Engineer: How does an antibody grip a surface that mixes acidic side chains, histidines and exposed backbone with hydrophobic patches? That is the problem on this phenol hydroxylase from Hyphomicrobiales.

The target sequence: MHHANYPHQFDKEQPSHAFSIPREGELAKLFQQAFPEGYFDETHKEWRIDWDHTQFPDQGQRIEAFATAHDLEVLHRY

The starting Fv, VH and VL: VH: QVQLQQSGPELVRPGVSVKISCKGSGYTFATSQLHWVKQSHAESLEWIGVIDTRVRETNYNQKFKDKATMTVDISSSTAYLELARLTSEDSAIYYCARTKGYLFSFDYWGQGTLVTVSS VL: DIVMTQTPKFLLVSAGDKVTITCKASQSTGHYVTWYQQKPGQSPKLLIYYGYTRAAGVPDRFTGSGYGTDFTFTISTVQAEDLAVYFCQQVFTEQKTFGGGTKVEIK

Predicted starting complex, target first:
């Protein structure tokens, strides 16, 4: 499908988690260590993780652990 | 124990507004998004919208954009749904529900608030 | 909006029977389908998320499967306490649409 063939070009077609963390700094470094599959969303200025339970079965646990350790809200994006 | 405690039933006349509440306890209220859901019949659930509890950003189902207003008061851990210009079509049970962590599904629901609109 | 078409609307079964409920989405939702149980007089309860994953404490007799547009929910050996309305929900988009529900009654 046209939308399915172009991930992220068609914003909000992939359930994702996000943390409101600046692009740089200590917390951004910790995010990248915890989520090698994560990326920075330049449009919303957030660090994002596309939810893929099949490829990353531990992803939910890592998200909850990171949020708890750093007192962060887990944001839901689409 | 996570709990979402909603305000009691409302019996109202057409044309007025009603404001129902949803108080969260047993978790950090500002770390979860709250959703509102309308149940008109036993087999009819409709998503009304979501409010971000910390930043108070909202997103509404277009069907409810001119009907519903969602707000939060973080200091009391309470969310509110206001329904305007009520008609008999608005008679339903209204639920609050949360998502938290990686789950996009509603893991806890309030007990529901019955709204009855009668002439 | 993604329309979720849930069938059947009603099942009358005997204890021990297998119950099968289907949801068809109007466009692909990947694995992002949820199943809820609503017992009489109660709020909905999360049973299955991500198409096939049981929530904590949910008995093994409840299973989900499917991908894309076709989803199935099964109760392998229905018990008297399973009398409820069951709903699917897509969570692929923010406009989280529900199926029309299936009422399960036990003879």
């Amino acid at each position: 499908m046209h939308h399915a063939n172009y991930p992220h070009q068609f914003d909000k077609e992939q359930p994702s988690h996000a943390f409101s963390i600046p692009r740089e700094g200590e917390l951004a470094k910790l995010f990248q260590q915890a989520f090698p599959e994560g990326y920075f969303d330049e449009t919303h200025k957030e660090w994002r993780i596309d939810w893929d339970h099949t490829q990353f079965p531990d992803q939910g646990q890592r998200i909850e652990a990171f949020a708890t350790a750093h007192d962060l809200e887990v944001l839901h994006r689409y | 124990q996570v709990q979402l405690q909603q305000s009691g039933p409302e019996l109202v006349r057409p044309g007025v507004s009603v404001k129902i509440s949803c108080k969260g306890s047993g978790y950090t209220f500002a770390t979860s998004q709250l959703h509102w859901v309308k149940q008109s019949h036993a087999e009819s659930l409709e998503w009304i919208g979501v409010i971000d509890t910390r930043v108070r950003e909202t997103n509404y189902n277009q069907k409810f954009k001119d009907k519903a207003t969602m707000t939060v008061d973080i200091s009391s851990s309470t969310a509110y749904l206001e329904l305007a210009r009520l008609t008999s079509e608005d008679s339903a049970i209204y639920y609050c529900a949360r998502t938290k962590g990686y789950l996009f599904s509603f893991d806890y629901w309030g007990q529901g608030t019955l709204v009855t609109v009668s002439s | 909006d993604i329309v979720m078409t849930q069938t059947p609307k009603f099942l009358l079964v005997s204890a021990g029977d297998k119950v099968t409920i289907t949801c068809k989405a109007s466009q692909s939702t990947g694995h992002y389908v949820t199943w809820y149980q609503q017992k009489p007089g109660q709020s909905p309860k999360l049973l299955i998320y991500y198409g096939y994953t049981r929530a904590a404490g949910v008995p093994d007799r409840f299973t989900g499967s499917g991908y894309g547009t076709d989803f199935t929910f099964t109760i392998s050996t229905v018990q008297a306490e399973d009398l409820a309305v069951y709903f699917c929900q897509q969570v692929f988009t923010e406009q989280k649409t529900f199926g029309g529900g299936t009422k399960v009654e036990i003879k």

Analyst: Every structure and binding effect here comes from computation, not measurement. Numbering runs sequentially along each chain. Antibody residues are marked VH or VL, and unmarked ones are the target's.

Engineer: The first mutant combines VH D52Y, K100Q and Y102W. VH D52, in CDR-H2, sits near the like-charged E73. In CDR-H3, VH K100 grazes E64, while VH Y102 contacts H17, G60, I63 and E64. Claim: it is predicted to bind better than the start. Agree or disagree?

Analyst: Agree, far better, and it becomes the running best. VH Y52 lies against E73, L75 and H76 and hydrogen-bonds to the H76 backbone. VH W102 adds W51 and a backbone hydrogen bond to E64, while VH Q100 still only grazes E64. Relieved repulsion and broader aromatic packing probably help, but the credit can't be divided.

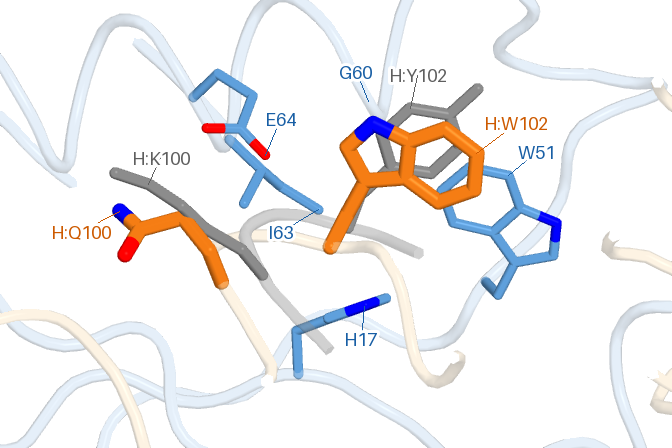
VH Y102W and K100Q with H17, W51, G60, I63 and E64, showing old side chains in gray, new ones in orange and target residues in blue. Only one of the repeated predictions is pictured each time, with dashes for its possible hydrogen bonds; a bond that most other predictions lack is treated as absent in the text.

Engineer: Would I regret ordering VH Y52M with VL Y32F and Y50R? VH Y52 covers E73, L75 and H76, VL Y32 touches P15, and VL Y50 skims W51.

Analyst: Probably; predicted binding gets far worse. No reliable arrangement of the complex emerges, so contacts can't identify a culprit.

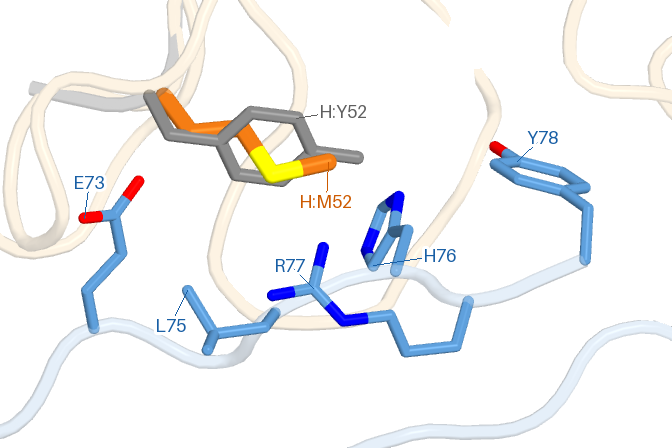
VH Y52M overlaid on the running best's pose, with E73, L75, H76, R77 and Y78.

Engineer: VL G51, in CDR-L2, has no steady contact with the target. Would VL G51A be a gain or a loss?

Analyst: A predicted loss. Alanine makes no lasting contact either, and VL Y32 even gains a hydrogen bond to Q14, so the contacts don't explain it.

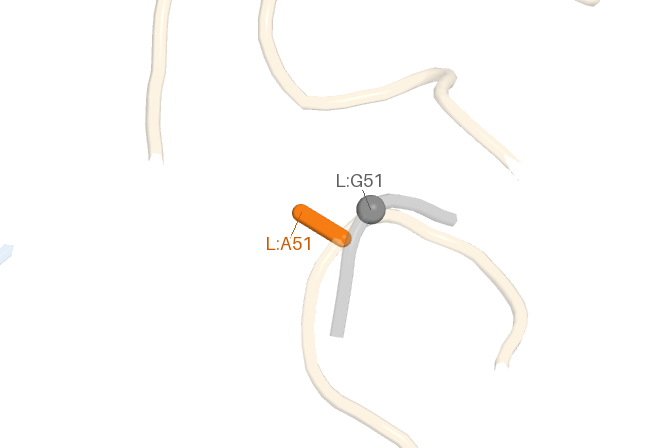
VL G51A, with no target residue near enough to draw.

Engineer: VH V55, in CDR-H2, touches L75 and hydrogen-bonds to E73 through its backbone. Summarise the consequence of VH V55N.

Analyst: Essentially unaltered binding, as modelled, so valine stays. Asparagine only brushes those residues, and VH Y52 loses its packing against H76. The valine's contacts seem dispensable.

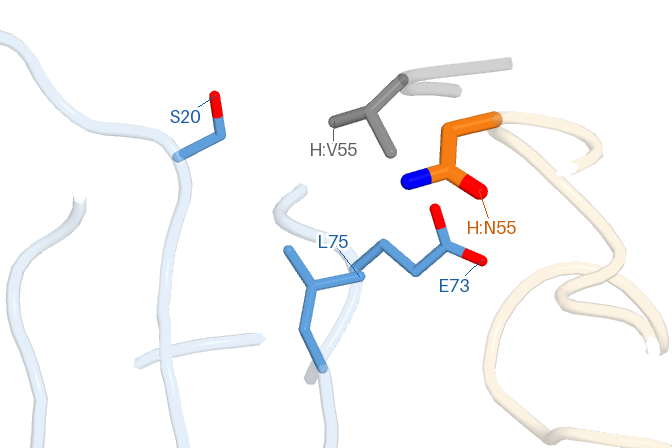
VH V55N with S20, E73 and L75.

Engineer: VH E57, in the same loop, forms a salt bridge with R77. Your verdict on VH E57R: help, hindrance or neither?

Analyst: A large predicted hindrance. The complex can't be modelled with confidence. The likely cause is that an attractive pair becomes positive facing positive.

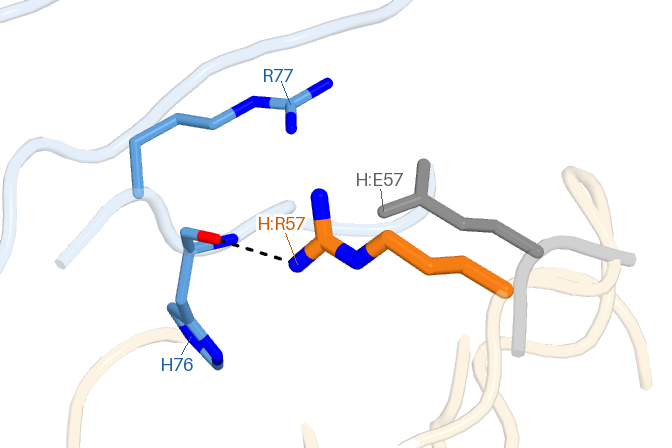
VH E57R with H76 and R77.

Engineer: VH T31, in CDR-H1, rests against L72. Claim: VH T31R binds better than the running best.

Analyst: Agree, it is predicted to bind better, and it is carried forward. Arginine keeps L72 and reaches D71 for a salt bridge. Its length and charge appear to suit that acidic loop.

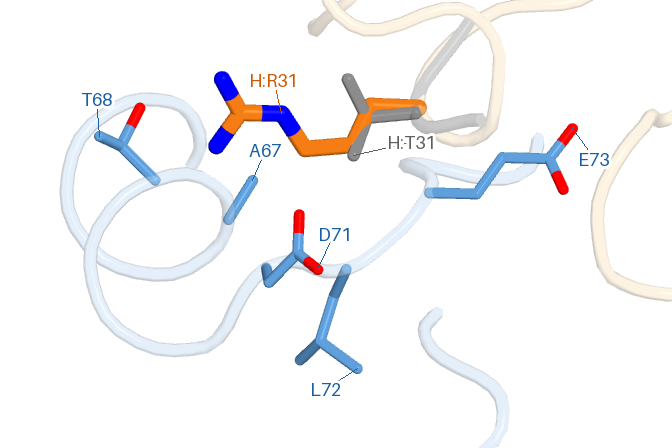
VH T31R with A67, T68, D71, L72 and E73.

Engineer: Would I regret VH Y52W and L103I with VL F92Y? VH Y52 bonds to the H76 backbone, VH L103 skims H76, and VL F92, in CDR-L3, lies along E13, Q14 and P15.

Analyst: Probably; computed binding is far worse. VH W52 loses both packing and bond at H76, VH I103 still skims it, and VL Y92 keeps only P15. Tryptophan may fit poorly, though it isn't isolated here.

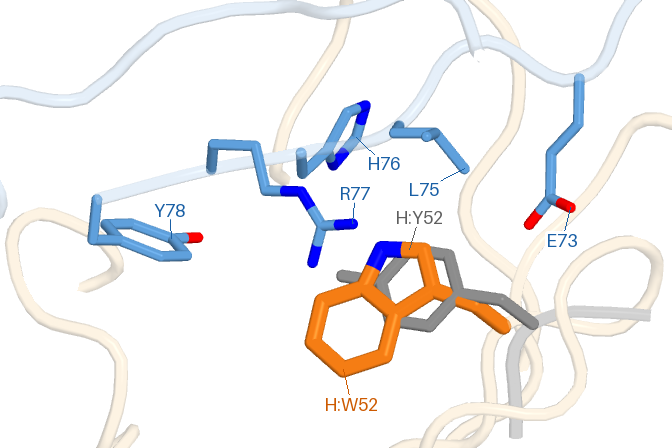
VH Y52W with E73, L75, H76, R77 and Y78.

Engineer: VL Y50 now leans on H53 and hydrogen-bonds to it. Is VL Y50L a gain or a loss?

Analyst: Neither, by prediction, and tyrosine stays. Leucine makes no steady contact, which suggests the H53 interaction contributes little.

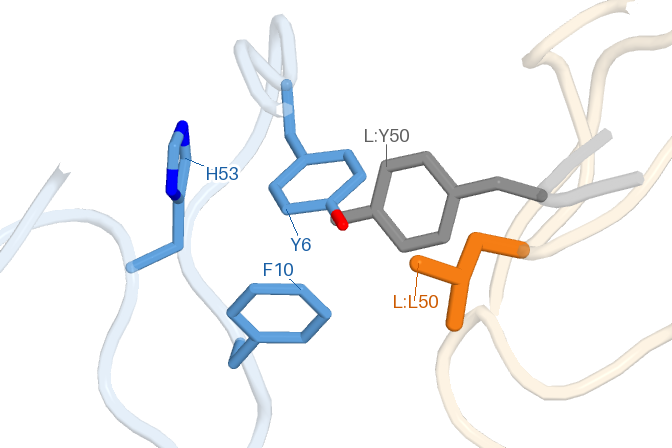
VL Y50L with Y6, F10 and H53.

Engineer: Summarise VH R31T and F104W with VL T93I. VH R31 pairs with D71, VH F104 in CDR-H3 nestles among P15, H17, H76 and Y78, and VL T93 grazes Y78.

Analyst: Greatly reduced predicted binding, without a dependable pose. Threonine undoes the earlier gain, and tryptophan might crowd the phenylalanine's pocket, but their effects are entangled.

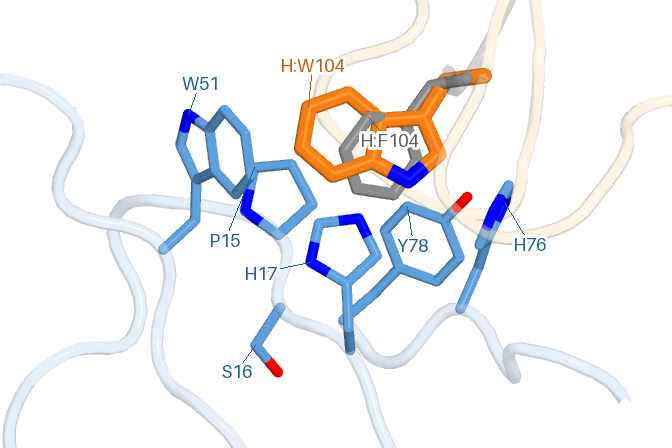
VH F104W overlaid on the running best's pose, with P15, S16, H17, W51, H76 and Y78.

Engineer: Your verdict on VL F92Y alone, where phenylalanine covers E13, Q14 and P15?

Analyst: Neither help nor hindrance in the prediction, so it isn't kept. Tyrosine preserves that packing and adds a hydrogen bond to the E13 backbone, which may merely replace one with water.

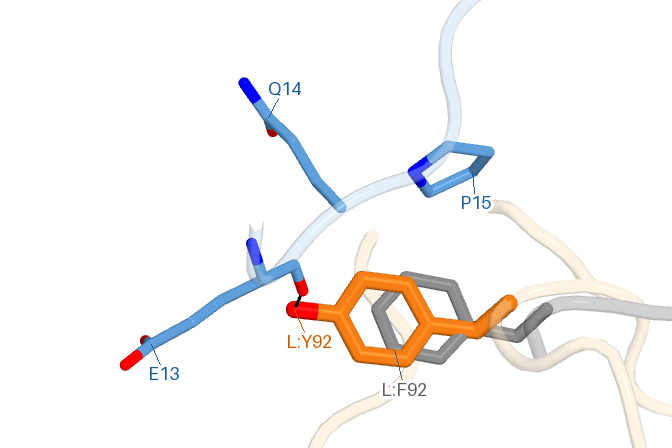
VL F92Y with E13, Q14 and P15.

Engineer: VH R31 pairs with D71, VH E57 pairs with R77, and VL T93 brushes Y78. Claim: VH R31N and E57Q with VL T93M beats the running best.

Analyst: Disagree; it is expected to bind far worse, and its placement is uncertain. Neutral amides can't form those salt bridges, a plausible cause, although methionine could contribute.

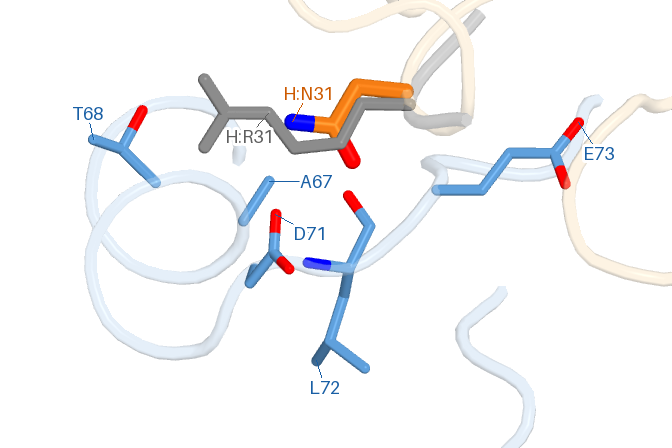
VH R31N overlaid on the running best's pose, with A67, T68, D71, L72 and E73.

Engineer: Would I regret VH F104Q, replacing the ring amid P15, H17, H76 and Y78?

Analyst: Probably; modelled binding gets far worse. Glutamine hydrogen-bonds to H76 and Y78 but loses packing against H17 and Y78, and VH T99 slips off H76. Polar bonds apparently can't replace a ring filling this pocket.

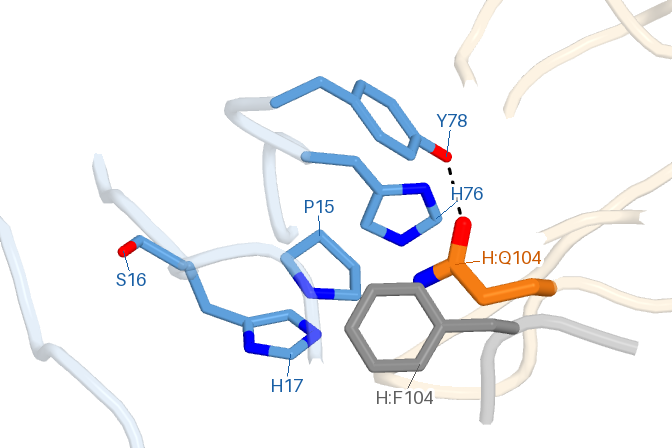
VH F104Q with P15, S16, H17, H76 and Y78.

Engineer: Gain or loss for VH R54L and G101E with VL Y50V? VH R54 salt-bridges D71 and touches E73, the VH G101 backbone bonds to H76, and VL Y50 meets H53.

Analyst: A predicted loss. VH L54 keeps E73 but gives up D71. VH E101 retains the backbone bond but brings negative charge near E64, and VL V50 touches W51 instead. Both charge changes are suspects.

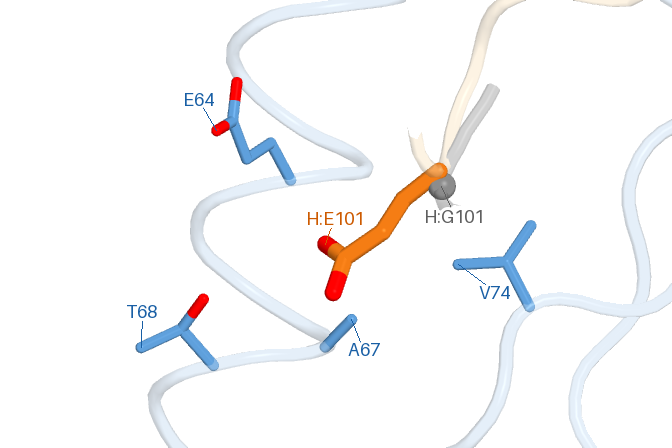
VH G101E with E64, A67, T68 and V74.

Engineer: Summarise VH G101Y and L103G with VL F92Y. VH G101 bonds to H76, VH L103 grazes it, and VL F92 covers E13 through P15.

Analyst: Reduced binding, as computed. VH Y101 meets E64 but loses the H76 bond, the VH G103 backbone bonds to H17, and VL Y92 bonds to E13 while leaving Q14. Since VL F92Y alone is neutral, I suspect the altered CDR-H3.

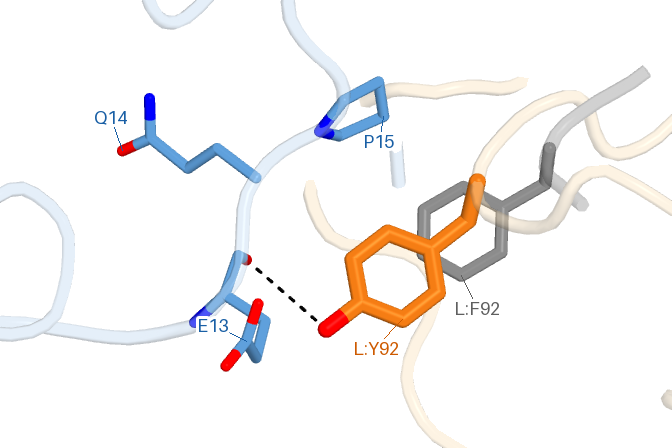
VL F92Y with E13, Q14 and P15.

Engineer: Your verdict on VH Y52F and F104L with VL T93S? VH Y52 bonds to the H76 backbone, VH F104 fills its pocket, and VL T93 skims Y78.

Analyst: A major hindrance, by prediction. VH F52 keeps the packing but lacks the hydroxyl for that bond. VH L104 loses H17 and Y78, while VL S93 changes little. Either VH substitution could be responsible.

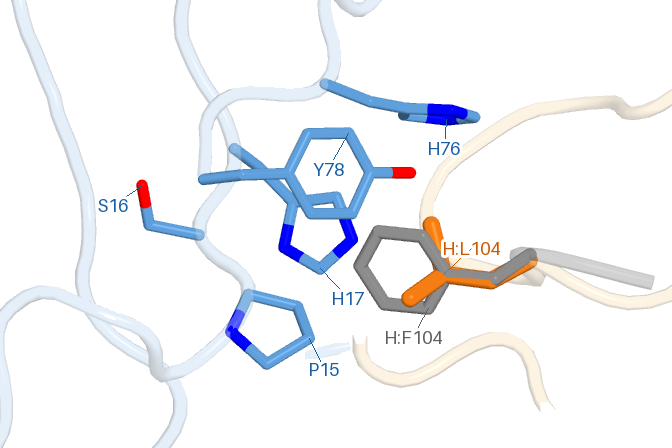
VH F104L with P15, S16, H17, H76 and Y78.

Engineer: VH L103 has only glancing contact with H76. Claim: VH L103I alone binds better.

Analyst: Disagree; it is predicted to be about equal, and leucine stays. Isoleucine is just as peripheral. With VL F92Y also neutral, VH Y52W becomes the likeliest problem in their combined mutant.

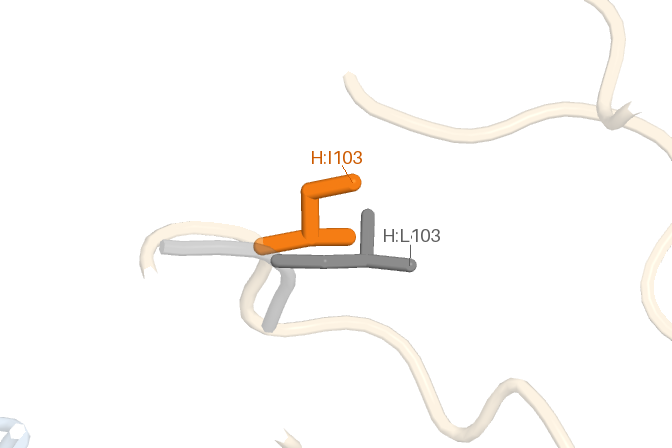
VH L103I, with no target residue near enough to draw.

Engineer: Would I regret VH Y52H, given the tyrosine's hold on E73, L75 and H76?

Analyst: Probably; predicted binding gets worse. Histidine keeps E73, L75 and the backbone hydrogen bond, but no longer packs against H76. The bond alone seems insufficient without the tyrosine's fit.

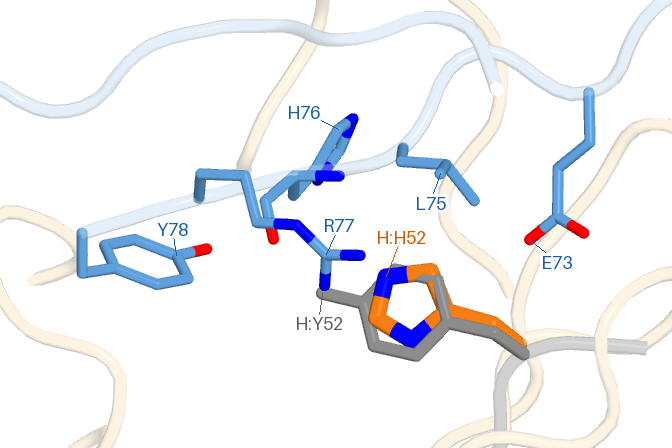
VH Y52H with E73, L75, H76, R77 and Y78.

Engineer: VH A30, in CDR-H1, just brushes E73. Is VH A30V a gain or a loss?

Analyst: A large predicted loss. Valine also just brushes E73, while VH T99 loses H76 and VL Y50 gains W51. Added bulk might shift the loops, but the contacts don't really explain so large a drop.

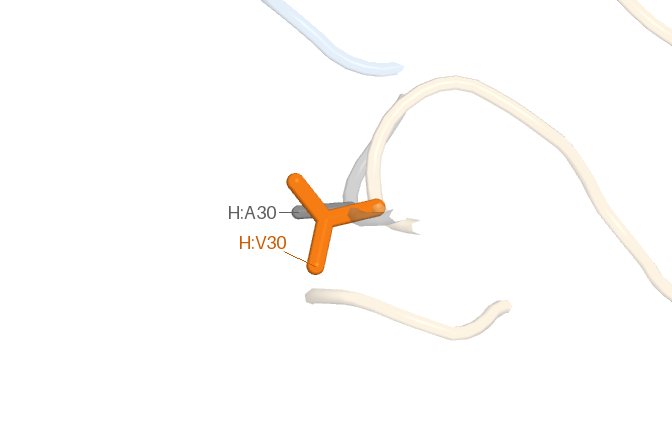
VH A30V, with no target residue near enough to draw.

Engineer: Which design is best overall?

Analyst: The one carrying VH T31R, D52Y, K100Q and Y102W. It is predicted to bind far better than the start, with moderate confidence in its interface.

Its sequence: VH: QVQLQQSGPELVRPGVSVKISCKGSGYTFARSQLHWVKQSHAESLEWIGVIYTRVRETNYNQKFKDKATMTVDISSSTAYLELARLTSEDSAIYYCARTQGWLFSFDYWGQGTLVTVSS VL: DIVMTQTPKFLLVSAGDKVTITCKASQSTGHYVTWYQQKPGQSPKLLIYYGYTRAAGVPDRFTGSGYGTDFTFTISTVQAEDLAVYFCQQVFTEQKTFGGGTKVEIK

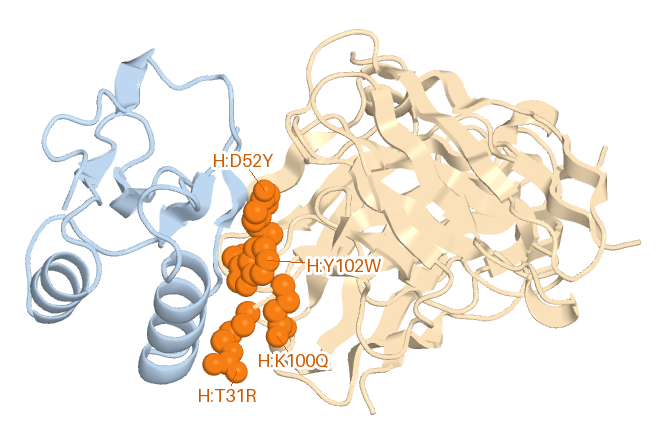
The whole final complex, target in pale blue and binder in pale orange, with side chains that differ from the start as orange spheres.

Engineer: So what does this target want?

Analyst: The predictions favor a VH-led grip on the stretch from D71 to Y78, with matched charges: arginine at VH 31, and probably VH 54, for D71, and glutamate at VH 57 for R77. They favor tyrosine at VH 52, offering both packing and a backbone hydrogen bond, and phenylalanine at VH 104 among P15, H17, H76 and Y78. Tryptophan at VH 102 spans H17, W51 and the helix, though its own contribution is never isolated.

VH V55N and L103I, and VL Y50L and F92Y, are each tolerated without predicted gain. The predictions argue against facing like charges, trading the VH F104 ring for a polar side chain, and enlarging VH A30, VL G51 or, less certainly, VH G101.